The target is a TonB C-terminal domain-containing protein from Hymenobacter, possibly a single domain of the full protein.

Target sequence: MKYFSLLLLLLPGLPARAQRLVLPSGEYMDTTSARQPPCPTYGVRYYSVQGKYPRSSSTLATEAQAFLRQQKQAYAGSGYVTFRFVIDCAGHRQPRVQVLQTDAQYHDYHFNSALVEALYAYFQTLTEWRVGRLQDKAVNYIAYLTFKIKDGNVVAVVP

The starting binder is a 65-residue miniprotein: MKLYRAYVYITLSNGEKISFEPDEKIAEEELDVVKKMYKRLFALDSIDLYGLKSTVKIKLEEIKQ

Here is the predicted structure of the unmutated complex.
Amino acid sequence: MKYFSLLLLLLPGLPARAQRLVLPSGEYMDTTSARQPPCPTYGVRYYSVQGKYPRSSSTLATEAQAFLRQQKQAYAGSGYVTFRFVIDCAGHRQPRVQVLQTDAQYHDYHFNSALVEALYAYFQTLTEWRVGRLQDKAVNYIAYLTFKIKDGNVVAVVP
Amino acid sequence: MKLYRAYVYITLSNGEKISFEPDEKIAEEELDVVKKMYKRLFALDSIDLYGLKSTVKIKLEEIKQ
């Protein structure tokens, strides 16, 4: 910890001597402040630590669509819903979750809130996030899940 | 069906440069959307990780069989 934190304090542009994960302004499903992780709060992107959720993209798509069917509602619209969040160095998802919504051409768009809330409820069932490791040290990472929606149905998940 | 890989080039507002290759392979019909998606997501990550705005450039390369 001590030597690792010292190296991080050498990063340019950090006047407070520590780099913090700060989600940008925007639309959020949950704005609850981050819990203190058992490690320094800096982080990386999920692909730097192979932080993809351990279920396949097709499994997630099938599960998400099944979850939507259980809501007994007809949904509409086509495009993309992305949740952005932090997985801490203990493998726990931080509560703050940003949402980005776009149409099929990836321009800003808003789905009916019932669809987005249903996707979020499915997303909250995912608890198998990996611990991200960089050079054998556990780190925090930014992860995403993007749901591709066609006519109100989940047809794919990325990653 | 043709698949593509992406190379990502980020220039931070302080002049620093970062590059990487995401692991995900991209189907031809998804190229335009994934390029837009990566540009938006990775610019947000630059703010979250470094506190800096950025310019994100994506190069796409067909994966030959």

The target's site spans strands bearing Tyr80, Arg84, Leu100, Ile142, Tyr144 and Lys148, a helical stretch with Tyr46 and Tyr47, and loops carrying Arg45, Tyr106 and Asp108. The binder meets it mainly through a helix, helped by a strand and a loop.

All structures and outcomes here are computed by structure prediction, and none is measured at the bench. Each mutant carries edits to the binder and is compared with the parent, the best design up to that point.

## Mutant 1: F42I+L44R

The predicted effect of F42I+L44R on binding is a large reduction. In the parent, binder Phe42 rests against target Tyr47, and binder Leu44 against target Pro24 and Arg84. The edits remove a ring and put a positive charge near an arginine, but the mutant cannot be placed reliably, so the cause stays open. The parent is kept.

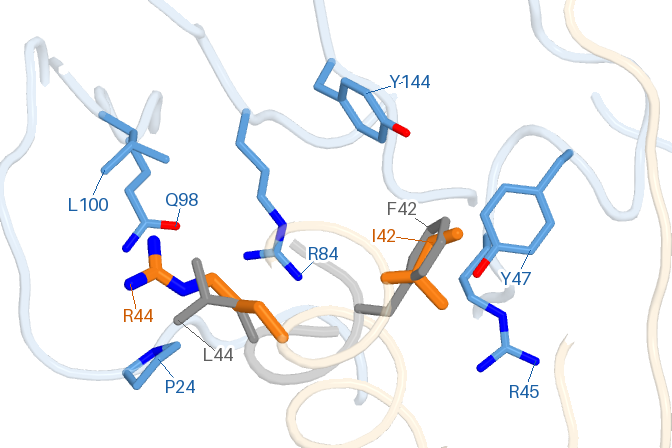
F42I and L44R near target Tyr47, Pro24 and Arg84, with old side chains gray, new ones orange and target residues blue. Only one of the repeated predictions is pictured each time, with dashes for its possible hydrogen bonds; the text goes by what most predictions agree on, which may be fewer bonds.

## Mutant 2: V33W+D45I

According to the structural model, V33W+D45I sharply decreases binding and is set aside. In the parent, binder Val33 lies against target Tyr80 and Tyr106. Binder Asp45 forms salt bridges with target Arg45 and Arg84 and a hydrogen bond with Tyr144. Isoleucine can do neither, and tryptophan may crowd the tyrosines, though no dependable pose emerges to show it.

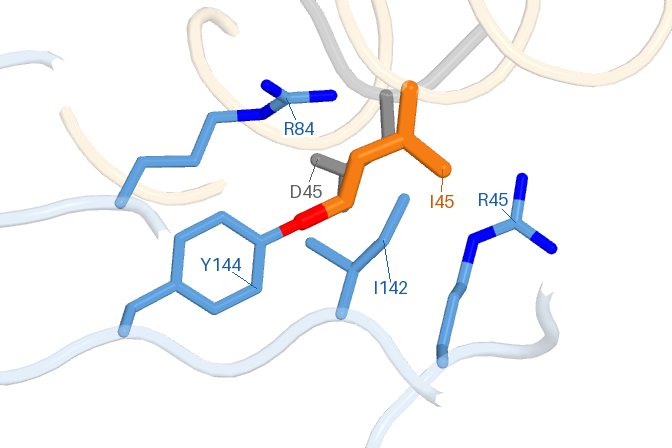
D45I among target Arg45, Arg84, Ile142 and Tyr144.

## Mutant 3: V33L+D45M

With V33L+D45M introduced, predicted affinity falls steeply, and the parent stays. Leucine is a gentler replacement for binder Val33, yet the placement is again uncertain. Methionine, though flexible, offers the target's arginines no countercharge, which suggests that greasy contact cannot stand in for binder Asp45.

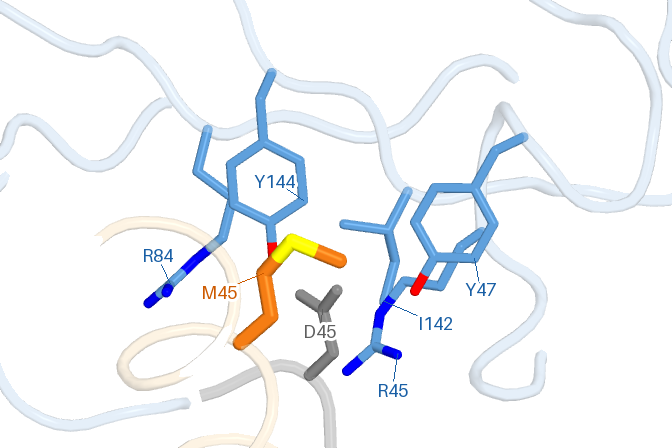
D45M beside target Arg45, Arg84 and Tyr144.

## Mutant 4: V33E+D45A

The V33E+D45A mutant is predicted to be a much weaker binder than the parent and is dropped. No trustworthy complex is obtained. Alanine is too small to clash, so the missing carboxylate of binder Asp45 is the simplest shared explanation. However, binder Val33 changes each time too, here to a charge beside the target's aromatic rings.

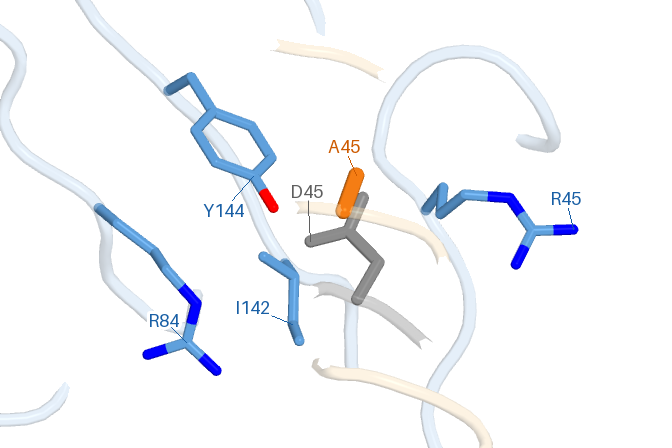
D45A with target Arg45, Arg84, Ile142 and Tyr144.

## Mutant 5: F20E+F42I

The computed effect of F20E+F42I on binding is an improvement, making it the new parent. Binder Phe20 simply leans on target Arg45 and Tyr47, whereas Glu20 forms a salt bridge with the arginine and a hydrogen bond with the tyrosine. Binder Ile42 trades target Tyr47 for Arg45, and binder Pro22 now meets Tyr47. The added charge pairing is a plausible cause, although the edits are not separated.

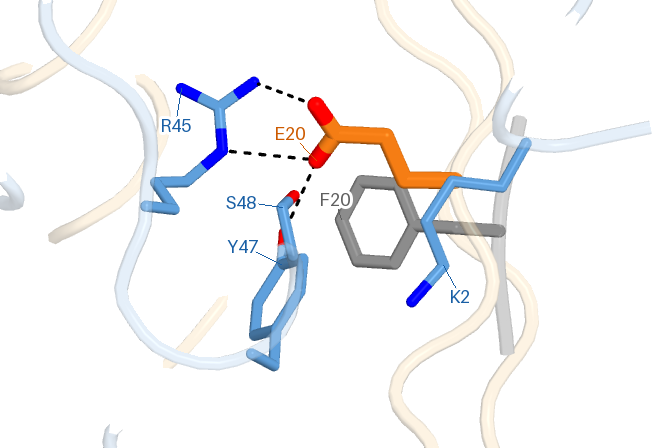
F20E next to target Arg45, Tyr47 and Ser48.

## Mutant 6: D45I+D48W

In the structural model, D45I+D48W greatly decreases binding, leaving the parent in place. Binder Asp45 and Asp48 both pair with target Arg84 in the parent. The mutant, whose position is unresolved, replaces them with hydrophobic side chains, probably leaving this basic patch uncompensated.

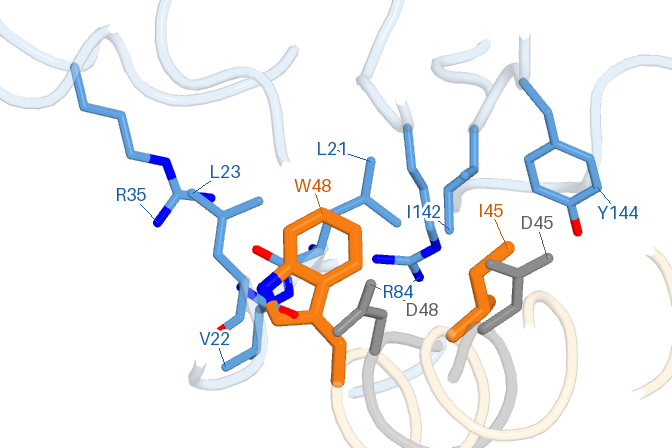
D45I and D48W laid onto the parent's pose, near target Arg84, Ile142 and Tyr144.

## Mutant 7: V33A+L49M

Once V33A+L49M is introduced, computed affinity drops markedly, and neither edit is kept. Binder Ala33 only grazes target Tyr80 and Tyr106, which valine contacts well, and the binder shifts. Binder Met49 retains leucine's partners, target Gly43 and Ile142. Lost packing at binder position 33 therefore seems the likelier cause.

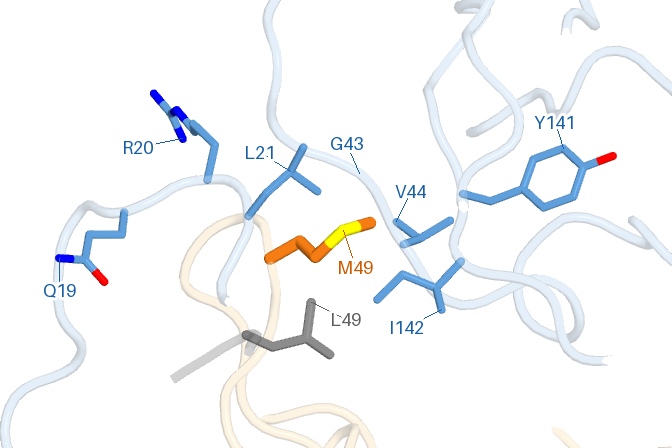
L49M near target Gly43, Val44 and Ile142.

## Mutant 8: E24L+L44R

Toward the target, E24L+L44R is predicted to be the stronger binder, and it becomes the parent. Binder Leu24 gives up glutamate's hydrogen bond to target Tyr46. Binder Arg44 only brushes target Arg84 and Gln98, where leucine sits against Arg84 and Leu100. These sparser contacts do not explain the gain. The new parent contains both edits of mutant 1, so their effect appears to depend on context.

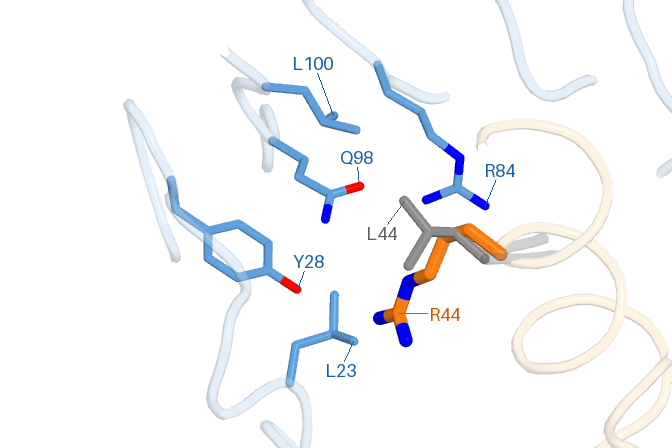
L44R near target Arg84, Gln98 and Leu100.

## Mutant 9: E20R+R44I

The modelled effect of E20R+R44I is a large reduction in binding, so the parent stands. Binder Arg20 puts a positive charge beside target Arg45, where glutamate makes a salt bridge. Binder Ile44 gains packing against target Pro24, Arg84, Gln98 and Leu100, but the repulsion probably outweighs it.

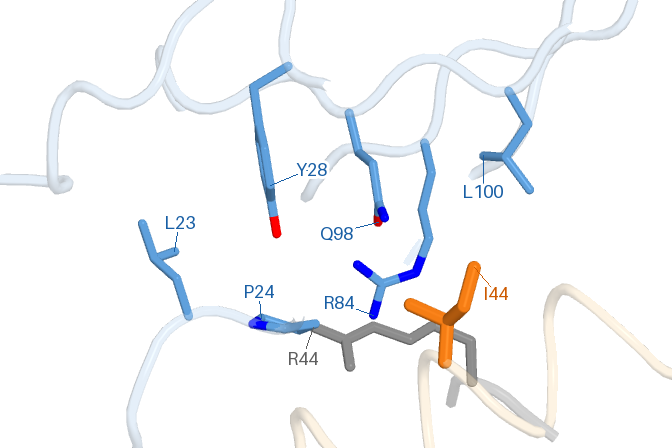
R44I among target Pro24, Arg84, Gln98 and Leu100.

## Mutant 10: L24E+E30D+L49F

According to the model, L24E+E30D+L49F increases binding, and all three edits are carried forward. Restored binder Glu24 replaces leucine's faint contacts with a hydrogen bond to target Tyr46 and a salt bridge to Lys52. Binder Asp30 keeps the bridge to target Lys148 and touches Val158. The broader ring of binder Phe49 reaches target Thr41 as well as Gly43 and Ile142. Any of these may contribute, despite binder Tyr38 losing its hydrogen bond to target Tyr46.

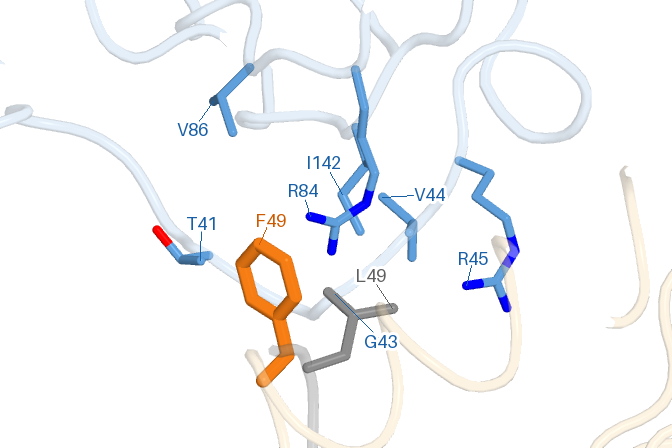
L49F against target Thr41, Gly43 and Ile142.

## Mutant 11: E24K+Y50K

With E24K+Y50K in place, expected affinity falls sharply, and the mutant is discarded. In the parent, binder Glu24 pairs with target Lys52, and binder Tyr50 hydrogen-bonds to the backbone of target Tyr42. No convincing pose is found, but adding lysines opposite a site rich in positive charge would plausibly repel it.

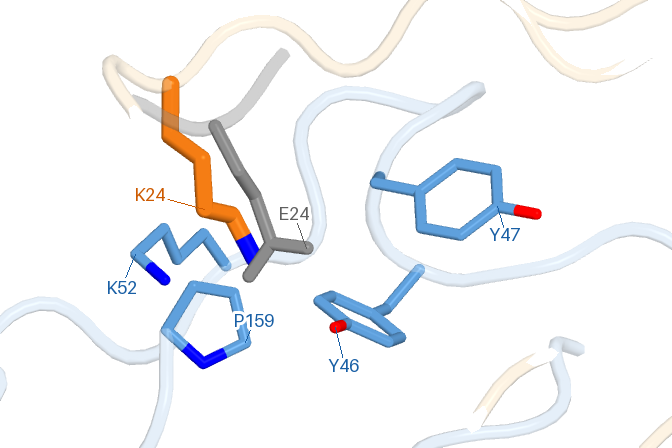
E24K laid onto the parent's pose, with target Tyr46, Tyr47 and Lys52.

## Mutant 12: E20I+R44H

The E20I+R44H mutant is modelled as a far weaker binder, and the parent remains. Binder Ile20 still touches target Tyr47 but loses glutamate's hydrogen bond to it and the bridge to Arg45. Binder His44 meets target Pro24, giving up arginine's hydrogen bond to the Ser25 backbone. Binder Asp23 also loses its backbone hydrogen bond with target Tyr47. Loss of polar pairing is a reasonable reading.

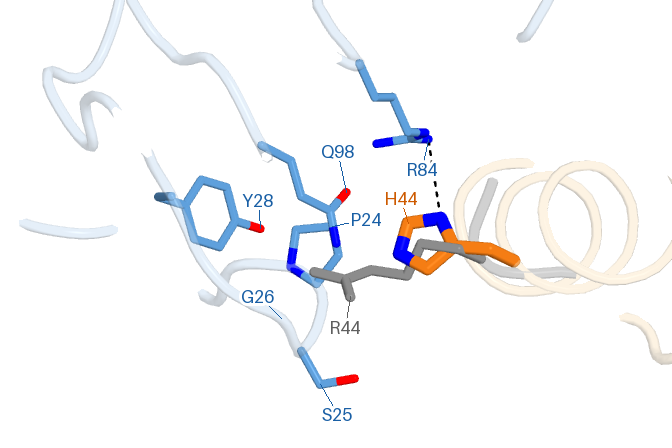
R44H near target Pro24, Ser25 and Arg84.

## Mutant 13: D45S+F49S

The predicted effect of D45S+F49S is a severe reduction in binding, and it is not retained. Binder Ser45 lacks aspartate's salt bridges and only skims target Arg84 and Gln98. Binder Ser49 has no stable partner, where phenylalanine covers target Thr41, Gly43 and Ile142. The binder moves, presumably because neighbouring charged and hydrophobic supports disappear together.

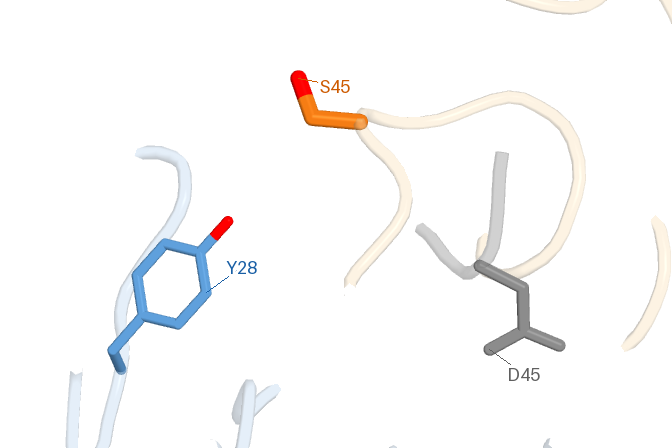
D45S with target Tyr28, the parent binder being laid onto the mutant's pose.

## Mutant 14: P22T+I42W

The model indicates that P22T+I42W strongly decreases binding, so the parent is unchanged. Binder Thr22 keeps proline's contact with target Tyr47. Binder Trp42 stays against target Arg45 and adds a hydrogen bond to Tyr47. Elsewhere, binder Glu24 loses packing with target Tyr47, and binder Asp45 with target Tyr144. The bulky indole or a looser loop may disturb them, but the contacts hardly account for so large a loss.

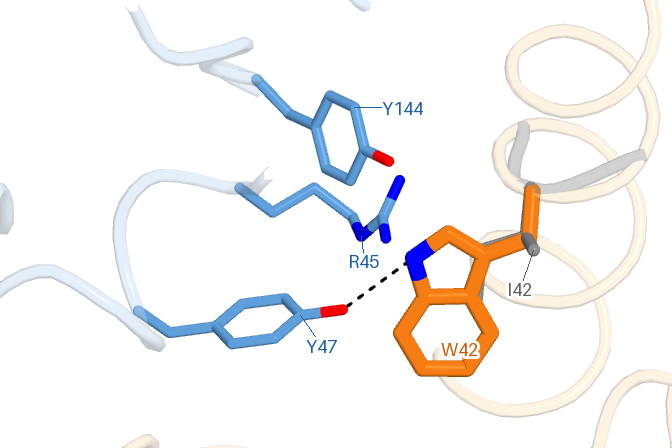
I42W with target Arg45, Tyr47 and Tyr144, the parent binder being laid onto the mutant's pose.

## Mutant 15: D30N+K36L

With D30N+K36L introduced, predicted affinity holds roughly steady, and the parent is retained. Binder Asn30 loses the salt bridge to target Lys148 but still touches Val158. Binder Leu36 lies against target Tyr106, as lysine does. The bridge seems dispensable, unless the leucine offsets its loss.

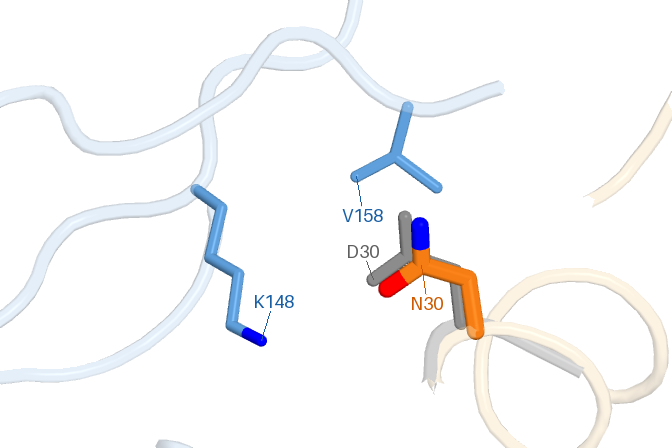
D30N beside target Lys148 and Val158.

## Mutant 16: E20D+E24N+Y38F

Against the parent, E20D+E24N+Y38F is computed to be much the weaker binder and is rejected. Binder Asp20 keeps the bridge to target Arg45, but this shorter acid hydrogen-bonds to Ser48 instead of Tyr47. Binder Asn24 loses target Tyr46, Tyr47 and Lys52, retaining only Pro159. Binder Phe38 preserves contact with target Tyr47. A bridge to target Arg45 is apparently insufficient when the surrounding polar contacts change.

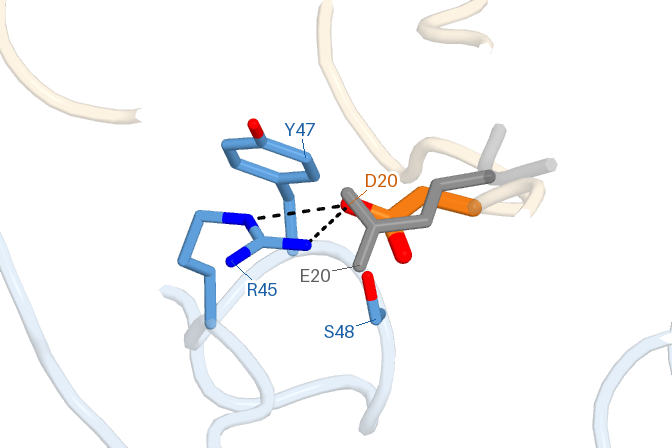
E20D with target Arg45, Tyr47 and Ser48, the parent binder being laid onto the mutant's pose.

## Mutant 17: E21D+P22M+R40Q

The expected effect of E21D+P22M+R40Q on binding is a reduction, and the parent stays. Binder positions 21 and 22 meet target Tyr47 much as before. Binder Gln40, however, loses arginine's salt bridge to target Asp108 and its packing against Leu100 and Tyr106, and the pose changes. Arginine likely suits this spot because its long chain lies along nonpolar surface while its tip reaches an acid.

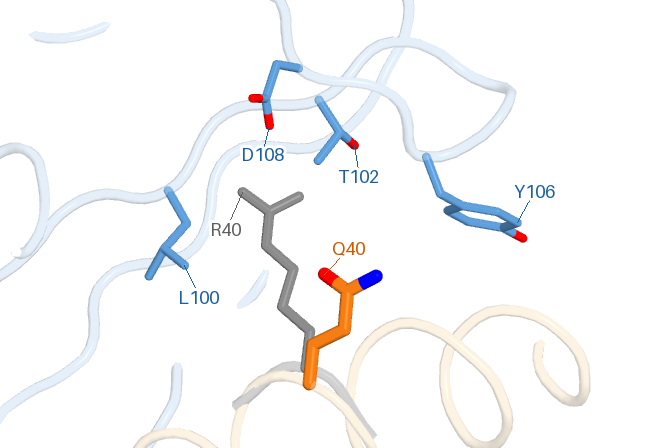
R40Q near target Leu100, Tyr106 and Asp108.

## Mutant 18: D23N+I42H+R44L

According to the structural model, D23N+I42H+R44L leaves binding essentially unaffected, so it does not replace the parent. Binder Asn23 loses the backbone hydrogen bond with target Tyr47, while binder His42 gains a hydrogen bond to that residue. Binder Leu44 gives up the bond to target Ser25, but removes a like charge beside Arg84 and reaches Leu100. Gains and losses may cancel.

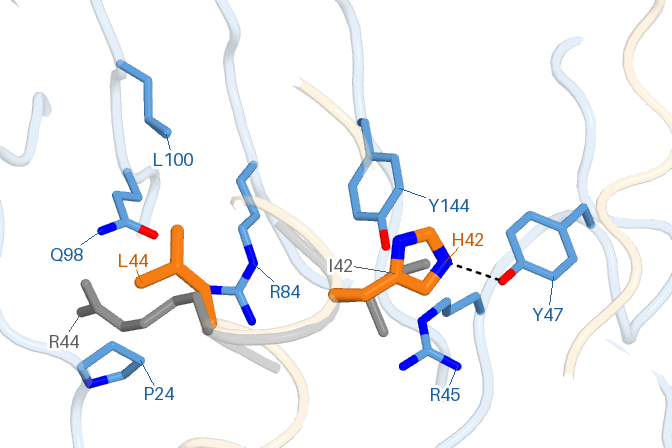
I42H and R44L with target Arg45, Tyr47, Arg84 and Leu100.

## Mutant 19: E20F+P22H+I42F

After E20F+P22H+I42F is introduced, modelled affinity falls, and the parent is kept. Binder Phe20, His22 and Phe42 all contact target Tyr47, but glutamate's bridge to target Arg45 is gone. The binder's loop also loses hydrogen bonds to target Tyr46 and Tyr47. This roughly reverses mutant 5, suggesting that aromatic packing here substitutes poorly for polar pairing.

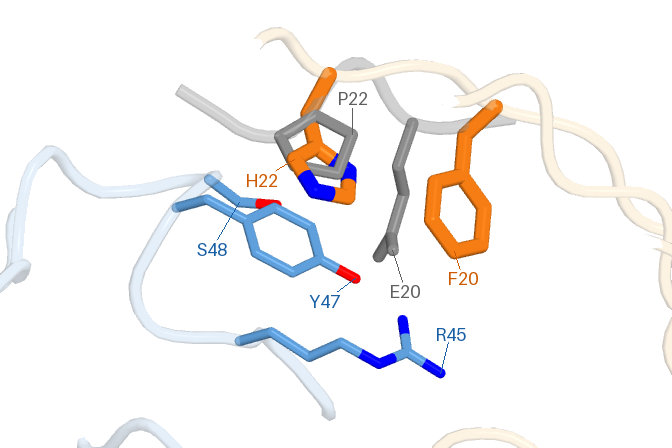
E20F and P22H beside target Arg45, Tyr47 and Ser48.

## What the target wants

The best design overall is mutant 10, which differs from the start by F20E+E30D+F42I+L44R+L49F. It is predicted to bind far better than the start, with a confidently modelled interface.

Final sequence: MKLYRAYVYITLSNGEKISEEPDEKIAEEDLDVVKKMYKRLIARDSIDFYGLKSTVKIKLEEIKQ

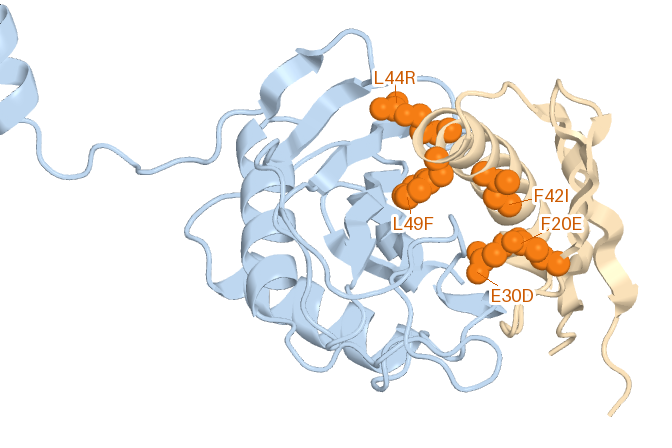
The final complex, with the target pale blue, the binder pale orange and side chains that differ from the start as orange spheres.

Because edits always come in groups, individual preferences are inferred. The predictions favor acids facing the target's basic residues: binder Asp45 between target Arg45 and Arg84, binder Asp48 beside Arg84, binder Glu20 at target Arg45 and Tyr47, and binder Glu24 at target Tyr46 and Lys52. Leucine at binder position 24 is nevertheless tolerated in one background. Binder Arg40 supplies the opposite charge for target Asp108.

They also favor well-fitted hydrophobic side chains, with binder Val33 against target Tyr80 and Tyr106, and binder Phe49 over target Gly43 and Ile142. Binder positions 30 and 36 look more permissive, as does 44, which accepts arginine or leucine.

The changes to avoid, on these predictions, are removing binder Asp45 or Arg40, putting positive charge at binder positions 20 or 24, replacing Val33, shrinking Phe49 to serine, and crowding the surface around target Tyr47 with large rings.